Side-chain swaps in a minibinder for an archaeal SCP-2 family protein

The starting design was a 67-residue helical minibinder that laid its first helix across an SCP-2 sterol transfer family protein from Candidatus Lokiarchaeota archaeon. All structures and binding effects described here were computed, not measured in a laboratory.

Target sequence: MVDAELIKQLIELRDKEKREAKDALTLFGIYKELVKDIEEVKEELDDMDEIIIQNNYTDADFKYWVKLGNGKFDVGQGEASDPSVIMNADTETWSGLGSGDIDATSAYMAGDLSIEGNLQDAMAYGEVLDLIRDFIEDLEE

Starting binder: MRRLRRRWRRQFRYVRIKALDEARERIKGLPNAQEILREMQEEFDEIEERVDEVFDRLEELEEELEQ

The two are predicted to dock like this:
Amino acid sequence: MVDAELIKQLIELRDKEKREAKDALTLFGIYKELVKDIEEVKEELDDMDEIIIQNNYTDADFKYWVKLGNGKFDVGQGEASDPSVIMNADTETWSGLGSGDIDATSAYMAGDLSIEGNLQDAMAYGEVLDLIRDFIEDLEE
Amino acid sequence: MRRLRRRWRRQFRYVRIKALDEARERIKGLPNAQEILREMQEEFDEIEERVDEVFDRLEELEEELEQ
Repeated sequence: MVDAELIKQLIELRDKEKREAKDALTLFGIYKELVKDIEEVKEELDDMDEIIIQNNYTDADFKYWVKLGNGKFDVGQGEASDPSVIMNADTETWSGLGSGDIDATSAYMAGDLSIEGNLQDAMAYGEVLDLIRDFIEDLEE
Repeated sequence: MRRLRRRWRRQFRYVRIKALDEARERIKGLPNAQEILREMQEEFDEIEERVDEVFDRLEELEEELEQ
């Protein structure tokens, strides 16, 4: 059963007119709790080896990482040791990716989002995020 | 059926990004390169949508058989 407070926090972030870099940590912290209640995401996390995604802002002194797989989903501020994927973008691009206004493939092809490292791991990460977002959309009107 | 859809979608998107990368490198000298890439991406998106429709139909049939 998803905690009602988590849903409220998600709505507040979605309705925010301008997302900030620190909002990424808040959002992924919520994701960390939500995945415990999303059966399809738990299945995928159990089926994959752990991967480490490094997300960097090119226009701010802000970095965060996401670790997922081996049954776990975790997030933290800063730089991870030995990430398999490094993603770079500016605040506007990250905000649009988070809100769905910017398509990740389009941003990558345009050069607004750089993806370095293991592209298979990047696709796995994207699929997990899509599963989480699909669950959230099903909860909302 | 959900695991099969996820595995297919992941592999399809990997192939898509690799194909778009290759195309971008090969046509970067053309004046309309960006439009060509955008059209290719749209074609890939249409393929994904059509396959998702097949998976939707299969899930509907599974539900009918379980009832």

Early in helix 1, the binder's Arg3, Arg6, Arg10 and Arg13 formed salt bridges with acidic target residues. Further along, its Tyr14 rested on target Leu119 and Gln120, its Arg16 hydrogen-bonded to target Thr105, and its Ile17, Leu20, Asp21 and Arg24 gathered around target Tyr108 and Met109. Binder helix 2 contributed Leu37 and Gln41. Each design was made from, and compared with, the best so far, called the incumbent.

The swap D52V left predicted binding unchanged. Neither aspartate nor valine at this helix 2 position kept a contact with the target, which probably explains the indifference. The starting design remained the incumbent.

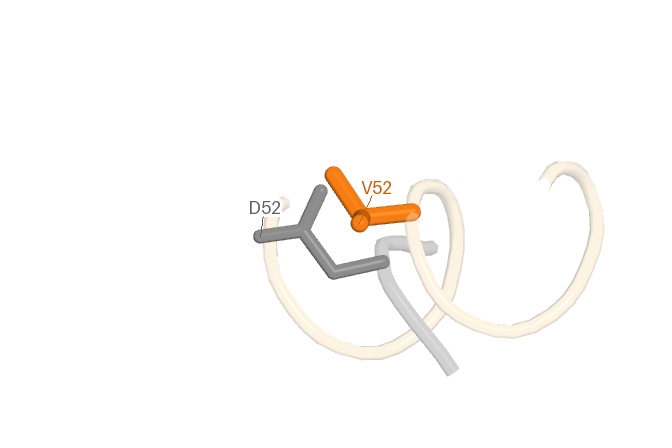
D52V is shown with the old side chain gray and the new one orange; target residues, blue in close-ups, are too distant to appear here. Here and below, any dashes link polar atoms that lie close in one sampled model; the text goes by what most predictions agree on, which may be fewer bonds.

With Y14H, predicted binding was greatly reduced. The binder's tyrosine had lain against target Leu119 and Gln120, and the histidine design could not be placed reliably. A smaller, more polar ring may cover that patch poorly.

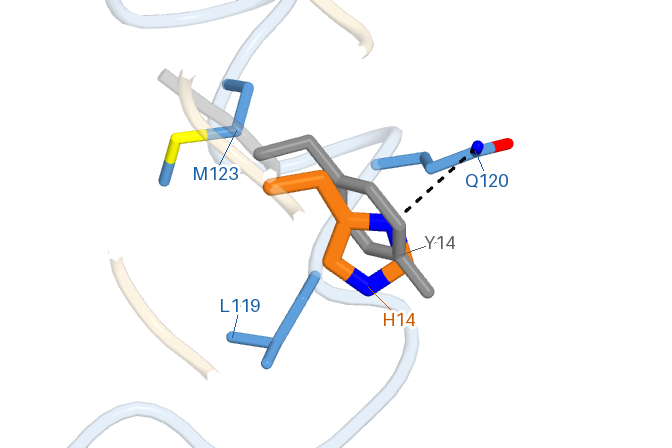
Y14H is shown beside target Leu119, Gln120 and Met123.

R6H made no appreciable difference to predicted binding and was not kept. Binder Arg6 had formed salt bridges with target Glu40, Glu43 and Glu44. Histidine instead hydrogen-bonded to target Glu40 and Glu127 and touched Leu131, while binder Arg7 gained a salt bridge to target Asp47. The new contacts may have offset the lost charge pairs.

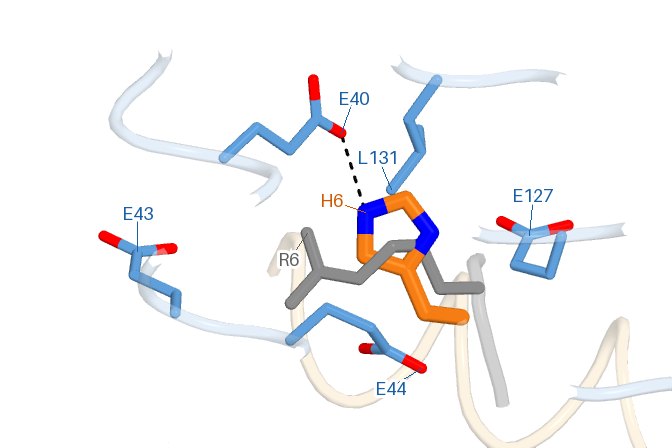
R6H is shown among target Glu40, Glu43, Glu44, Glu127 and Leu131.

Q11E/L20Q/D21G sharply reduced predicted binding. Binder Gln11 had only grazed target Gln120, but Leu20 had rested on target Met109 and Asp21 had hydrogen-bonded to target Tyr108. No dependable arrangement emerged for the new design. Lost nonpolar contact, a missing hydrogen bond and glycine's tendency to loosen helices are all plausible causes.

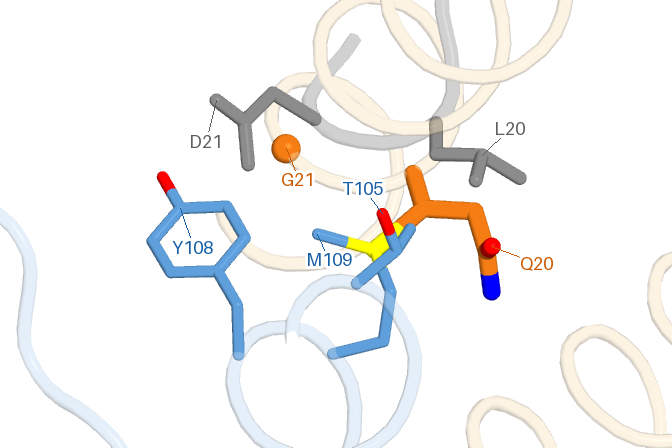
L20Q and D21G appear with target Thr105, Tyr108 and Met109.

Predicted binding was also greatly reduced by R2Y/R13K/L20N, which left the binder's position uncertain. Its Arg2 had been peripheral, whereas Arg13 had paired with target Asp130 and Leu20 had covered target Met109. Lysine keeps the charge with less reach, and asparagine is a poor partner for methionine, but neither swap was tested alone.

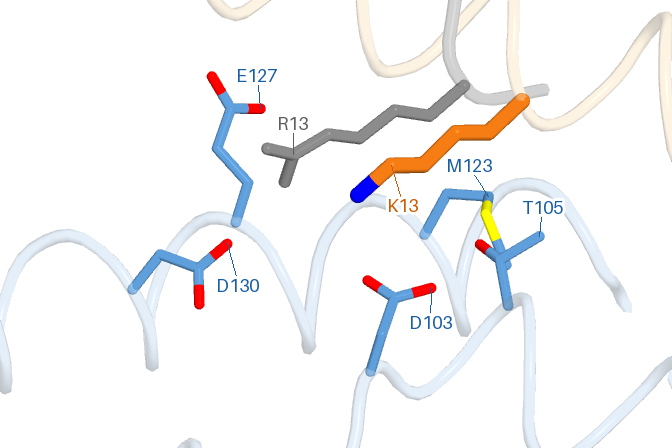
R13K appears with target Asp103, Thr105, Met123, Glu127 and Asp130.

For Y14M/R24Q/Q41H, predicted binding was much reduced. Besides Tyr14, the binder gave up Arg24, which had hydrogen-bonded to the target backbone at Tyr108 and Met109, and Gln41, which had bonded to target Asp103 and Ser106. The replacements' contacts could not be assigned. Losing the tyrosine would fit the Y14H result, although the other swaps may have contributed.

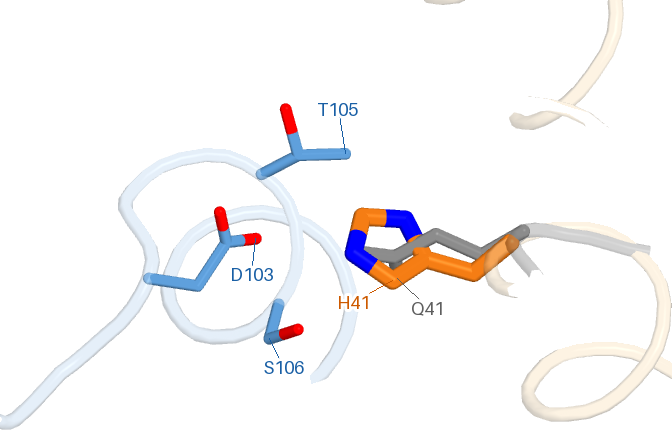
Q41H is overlaid on the incumbent's pose near target Asp103, Thr105 and Ser106.

D21W alone caused a large reduction in predicted binding. The binder's aspartate had both hydrogen-bonded to and rested against target Tyr108, and the tryptophan design found no convincing placement. This spot may need a compact hydrogen-bond acceptor, a role the bulky indole cannot fill.

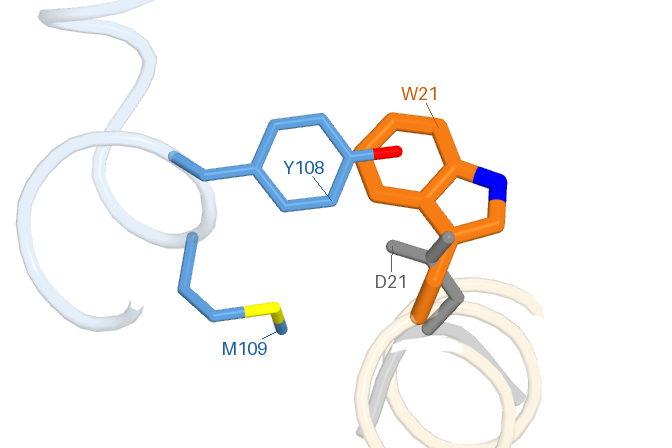
D21W is shown next to target Tyr108 and Met109.

R10Y reduced predicted binding. Binder Arg10 had reached target Glu44 with its charged tip while lying across target Met123 and Ala124. Tyrosine's contacts were unresolved, but its broad, rigid ring may have fitted poorly against that stretch of target helix.

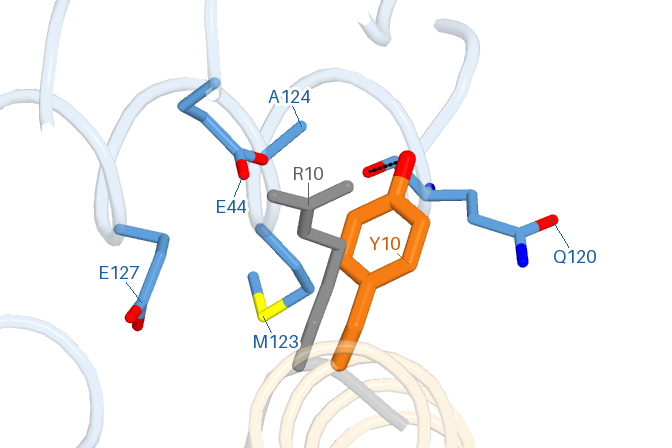
R10Y is shown with target Glu44, Gln120, Met123, Ala124 and Glu127.

The R2F/R3E/R16L design had reduced predicted binding and no reliable placement. Binder Arg2 had brushed target Glu40 and Glu43, Arg3 had paired with target Asp47, and Arg16 had bonded to target Thr105. Removing these arginines and adding a glutamate probably weakened the attraction to an acidic surface.

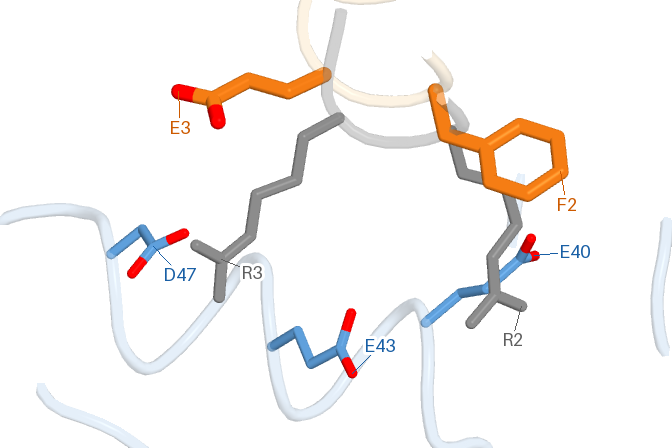
R2F and R3E appear beside target Glu40, Glu43 and Asp47.

R9L/R16H/R24A likewise reduced predicted binding. Binder Arg9 had only skimmed target Glu127, while Arg16 and Arg24 had donated hydrogen bonds to target Thr105 and the nearby backbone. The new complex was too uncertain to read, so the cost could reflect those bonds, the lower positive charge, or both.

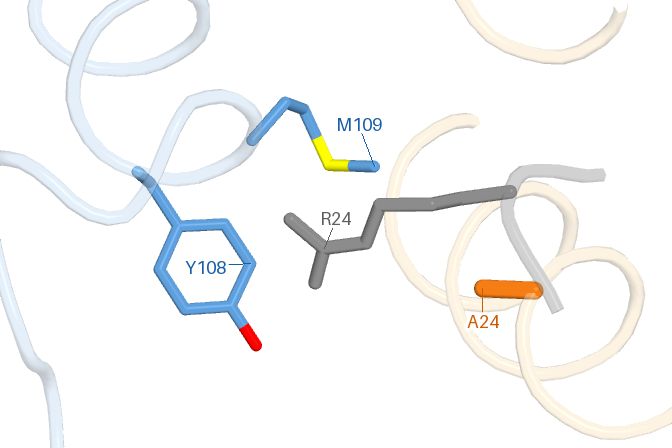
R24A appears beside target Tyr108 and Met109.

Predicted binding was reduced with R9N/Q11S/Y14V, and the new contacts were undetermined. Binder Arg9 and Gln11 had been marginal to the interface, which casts suspicion on position 14 without proving the case. Valine is much shorter than tyrosine and might not reach target Leu119 and Gln120.

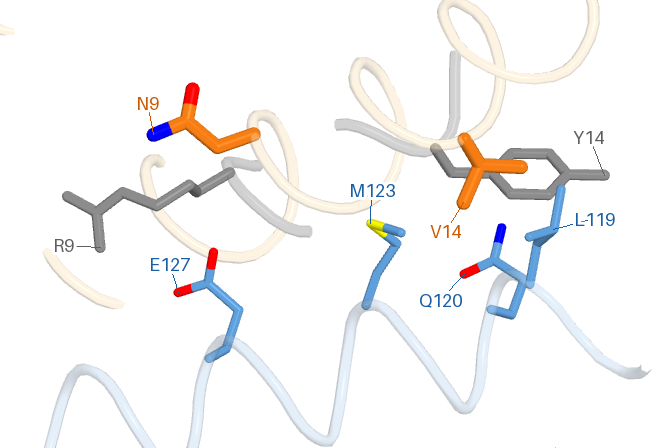
Y14V and R9N are shown with target Leu119, Gln120, Met123 and Glu127.

R3K/I17L/D21E reduced predicted binding, although every swap preserved chemical class. Binder Arg3 had met target Asp47, and both Ile17 and Asp21 had sat against target Tyr108. The design yielded no trustworthy complex, suggesting that length or shape mattered at one or more of these sites.

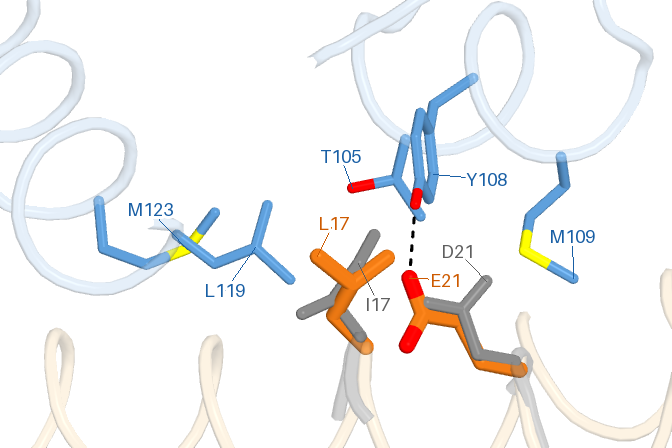
I17L and D21E are shown with target Thr105, Tyr108, Met109, Leu119 and Met123.

After Q41Y, predicted binding was essentially unchanged, and the swap was not retained. Tyrosine kept the glutamine's hydrogen bond to target Asp103 and its contact with Thr105, but dropped the bond to Ser106. Binder Arg16 also lost its bond to target Thr105. Either these bonds mattered little or the ring's added packing against target Asp103 compensated.

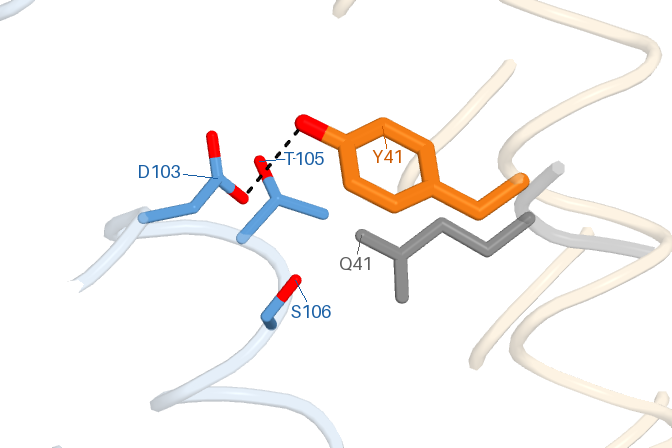
Q41Y is shown near target Asp103, Thr105 and Ser106.

R9Y/R16Y/Q41R greatly reduced predicted binding. Binder Arg16 and Gln41 had both engaged the target around Thr105, while Arg9 had lain at the edge near target Glu127. A new ring and a long charged side chain might have crowded the Thr105 region, but no reliable structure supported that explanation.

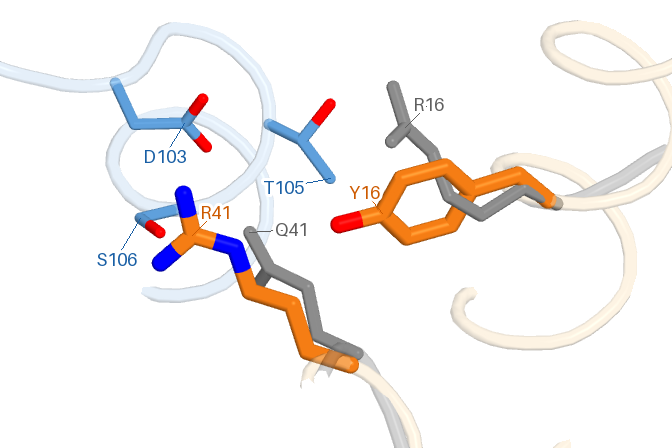
Q41R and R16Y are overlaid on the incumbent's pose beside target Asp103, Thr105 and Ser106.

R6Y/L20F/R24E left predicted binding about the same. The binder shifted, with Tyr6 leaving the old arginine's salt bridges to lie along target Glu127, Asp130 and Leu131 and hydrogen-bond to Asp134. Binder Phe20 still covered target Met109, but Glu24 had no lasting partner, and Arg16, Leu37 and Gln41 lost contacts. New salt bridges from binder Arg2, Arg3 and Arg10 to target Asp138, Glu44 and Glu127, respectively, may have balanced the losses. The incumbent stayed.

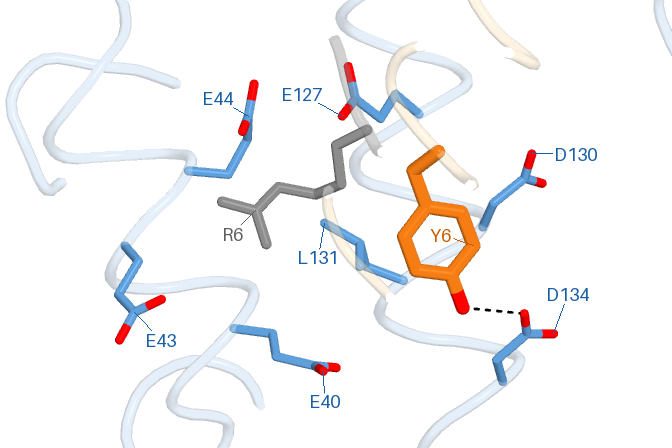
R6Y appears among target Glu40, Glu43, Glu44, Glu127, Asp130, Leu131 and Asp134.

With R3E/R13M/D21N, predicted binding was sharply reduced and the binder could not be positioned with confidence. The swaps removed the arginines that had paired with target Asp47 and Asp130 and neutralized the aspartate that had bonded to target Tyr108. Any of these, or repulsion between binder Glu3 and target Asp47, could have been responsible.

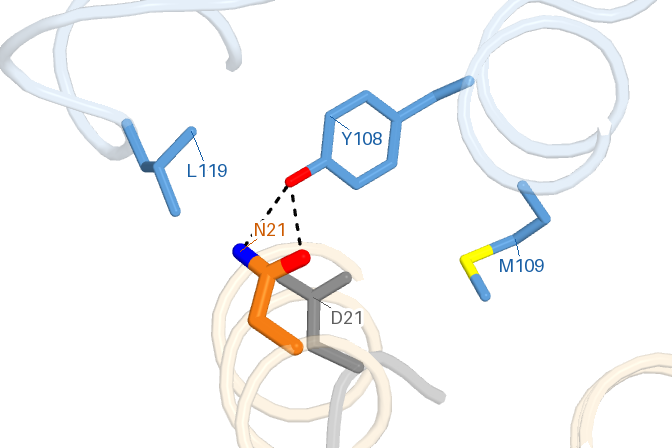
D21N appears with target Tyr108, Met109 and Leu119.

R10I greatly improved predicted binding, and this design replaced the start as incumbent. Isoleucine gave up the salt bridge to target Glu44, kept the contact with Met123 and Ala124, and also packed against Glu127. Binder Arg7 now paired with target Glu44 and Asp47, and binder Arg6 settled against Glu44. Since tyrosine had reduced predicted binding here, the patch seems to prefer a compact aliphatic group, with neighboring arginines satisfying the acids.

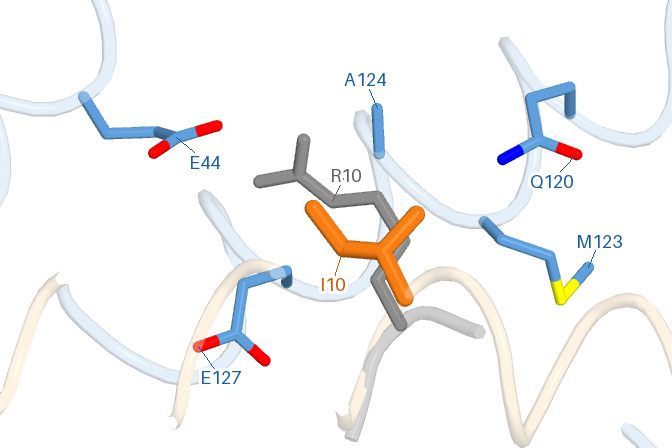
R10I is shown with target Glu44, Gln120, Met123, Ala124 and Glu127.

Added on top of R10I, L4E/Q41I/V54I improved predicted binding and was carried forward. At binder position 41, isoleucine gave up the hydrogen bonds to target Asp103 and Ser106, stayed against Thr105 and reached Met109. Binder positions 4 and 54 had no persistent target contact before or after. The added nonpolar packing is a plausible cause, but effects of the other swaps on the binder's own helices cannot be excluded.

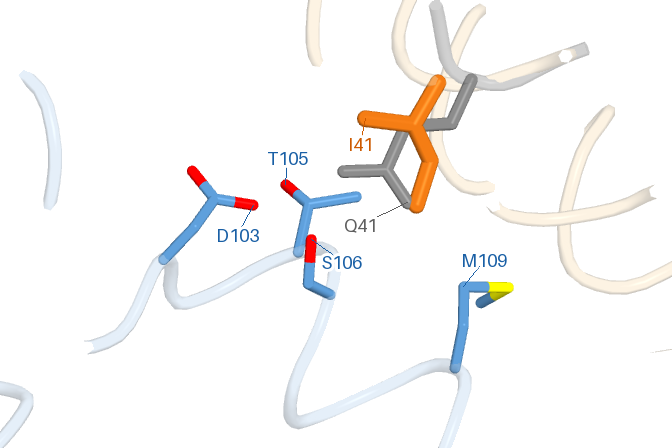
Q41I is shown with target Asp103, Thr105, Ser106 and Met109.

The best design overall carried L4E/R10I/Q41I/V54I. Its predicted binding was greatly improved over the start, and its interface was modelled with confidence.

Final binder: MRRERRRWRIQFRYVRIKALDEARERIKGLPNAQEILREMIEEFDEIEERVDEIFDRLEELEEELEQ

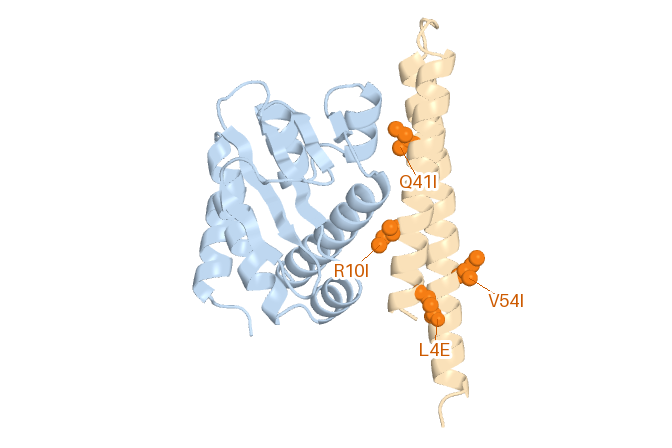
The whole final complex is shown with the target pale blue, the binder pale orange and the side chains that differ from the start as orange spheres.

For this target, the predictions favor a helix with a largely nonpolar contact strip bordered by positive charge. The clearest evidence, from single swaps, supports isoleucine at binder position 10 against target Met123 and Ala124, tyrosine at 14 against target Leu119 and Gln120, and aspartate at 21 against target Tyr108. Binder Ile17, Leu20, Leu37 and Ile41 extended the strip over target Thr105, Tyr108 and Met109, although their individual contributions were not isolated.

The predictions also favor keeping arginines early in helix 1, where binder positions 2, 3, 6 and 7 met target Glu40, Glu43, Glu44 and Asp47, and positions 9 and 13 met the Glu127 and Asp130 patch. Position 6 tolerated rings that found other partners, and the hydrogen bonds of binder Arg16 and Arg24 were dispensable in some settings. The predictions argue against tyrosine at 10, histidine at 14 and tryptophan at 21. Less certainly, because the evidence came from combined swaps, they discourage polar residues at 20, glutamate at 3 and stripping several arginines without supplying new contacts.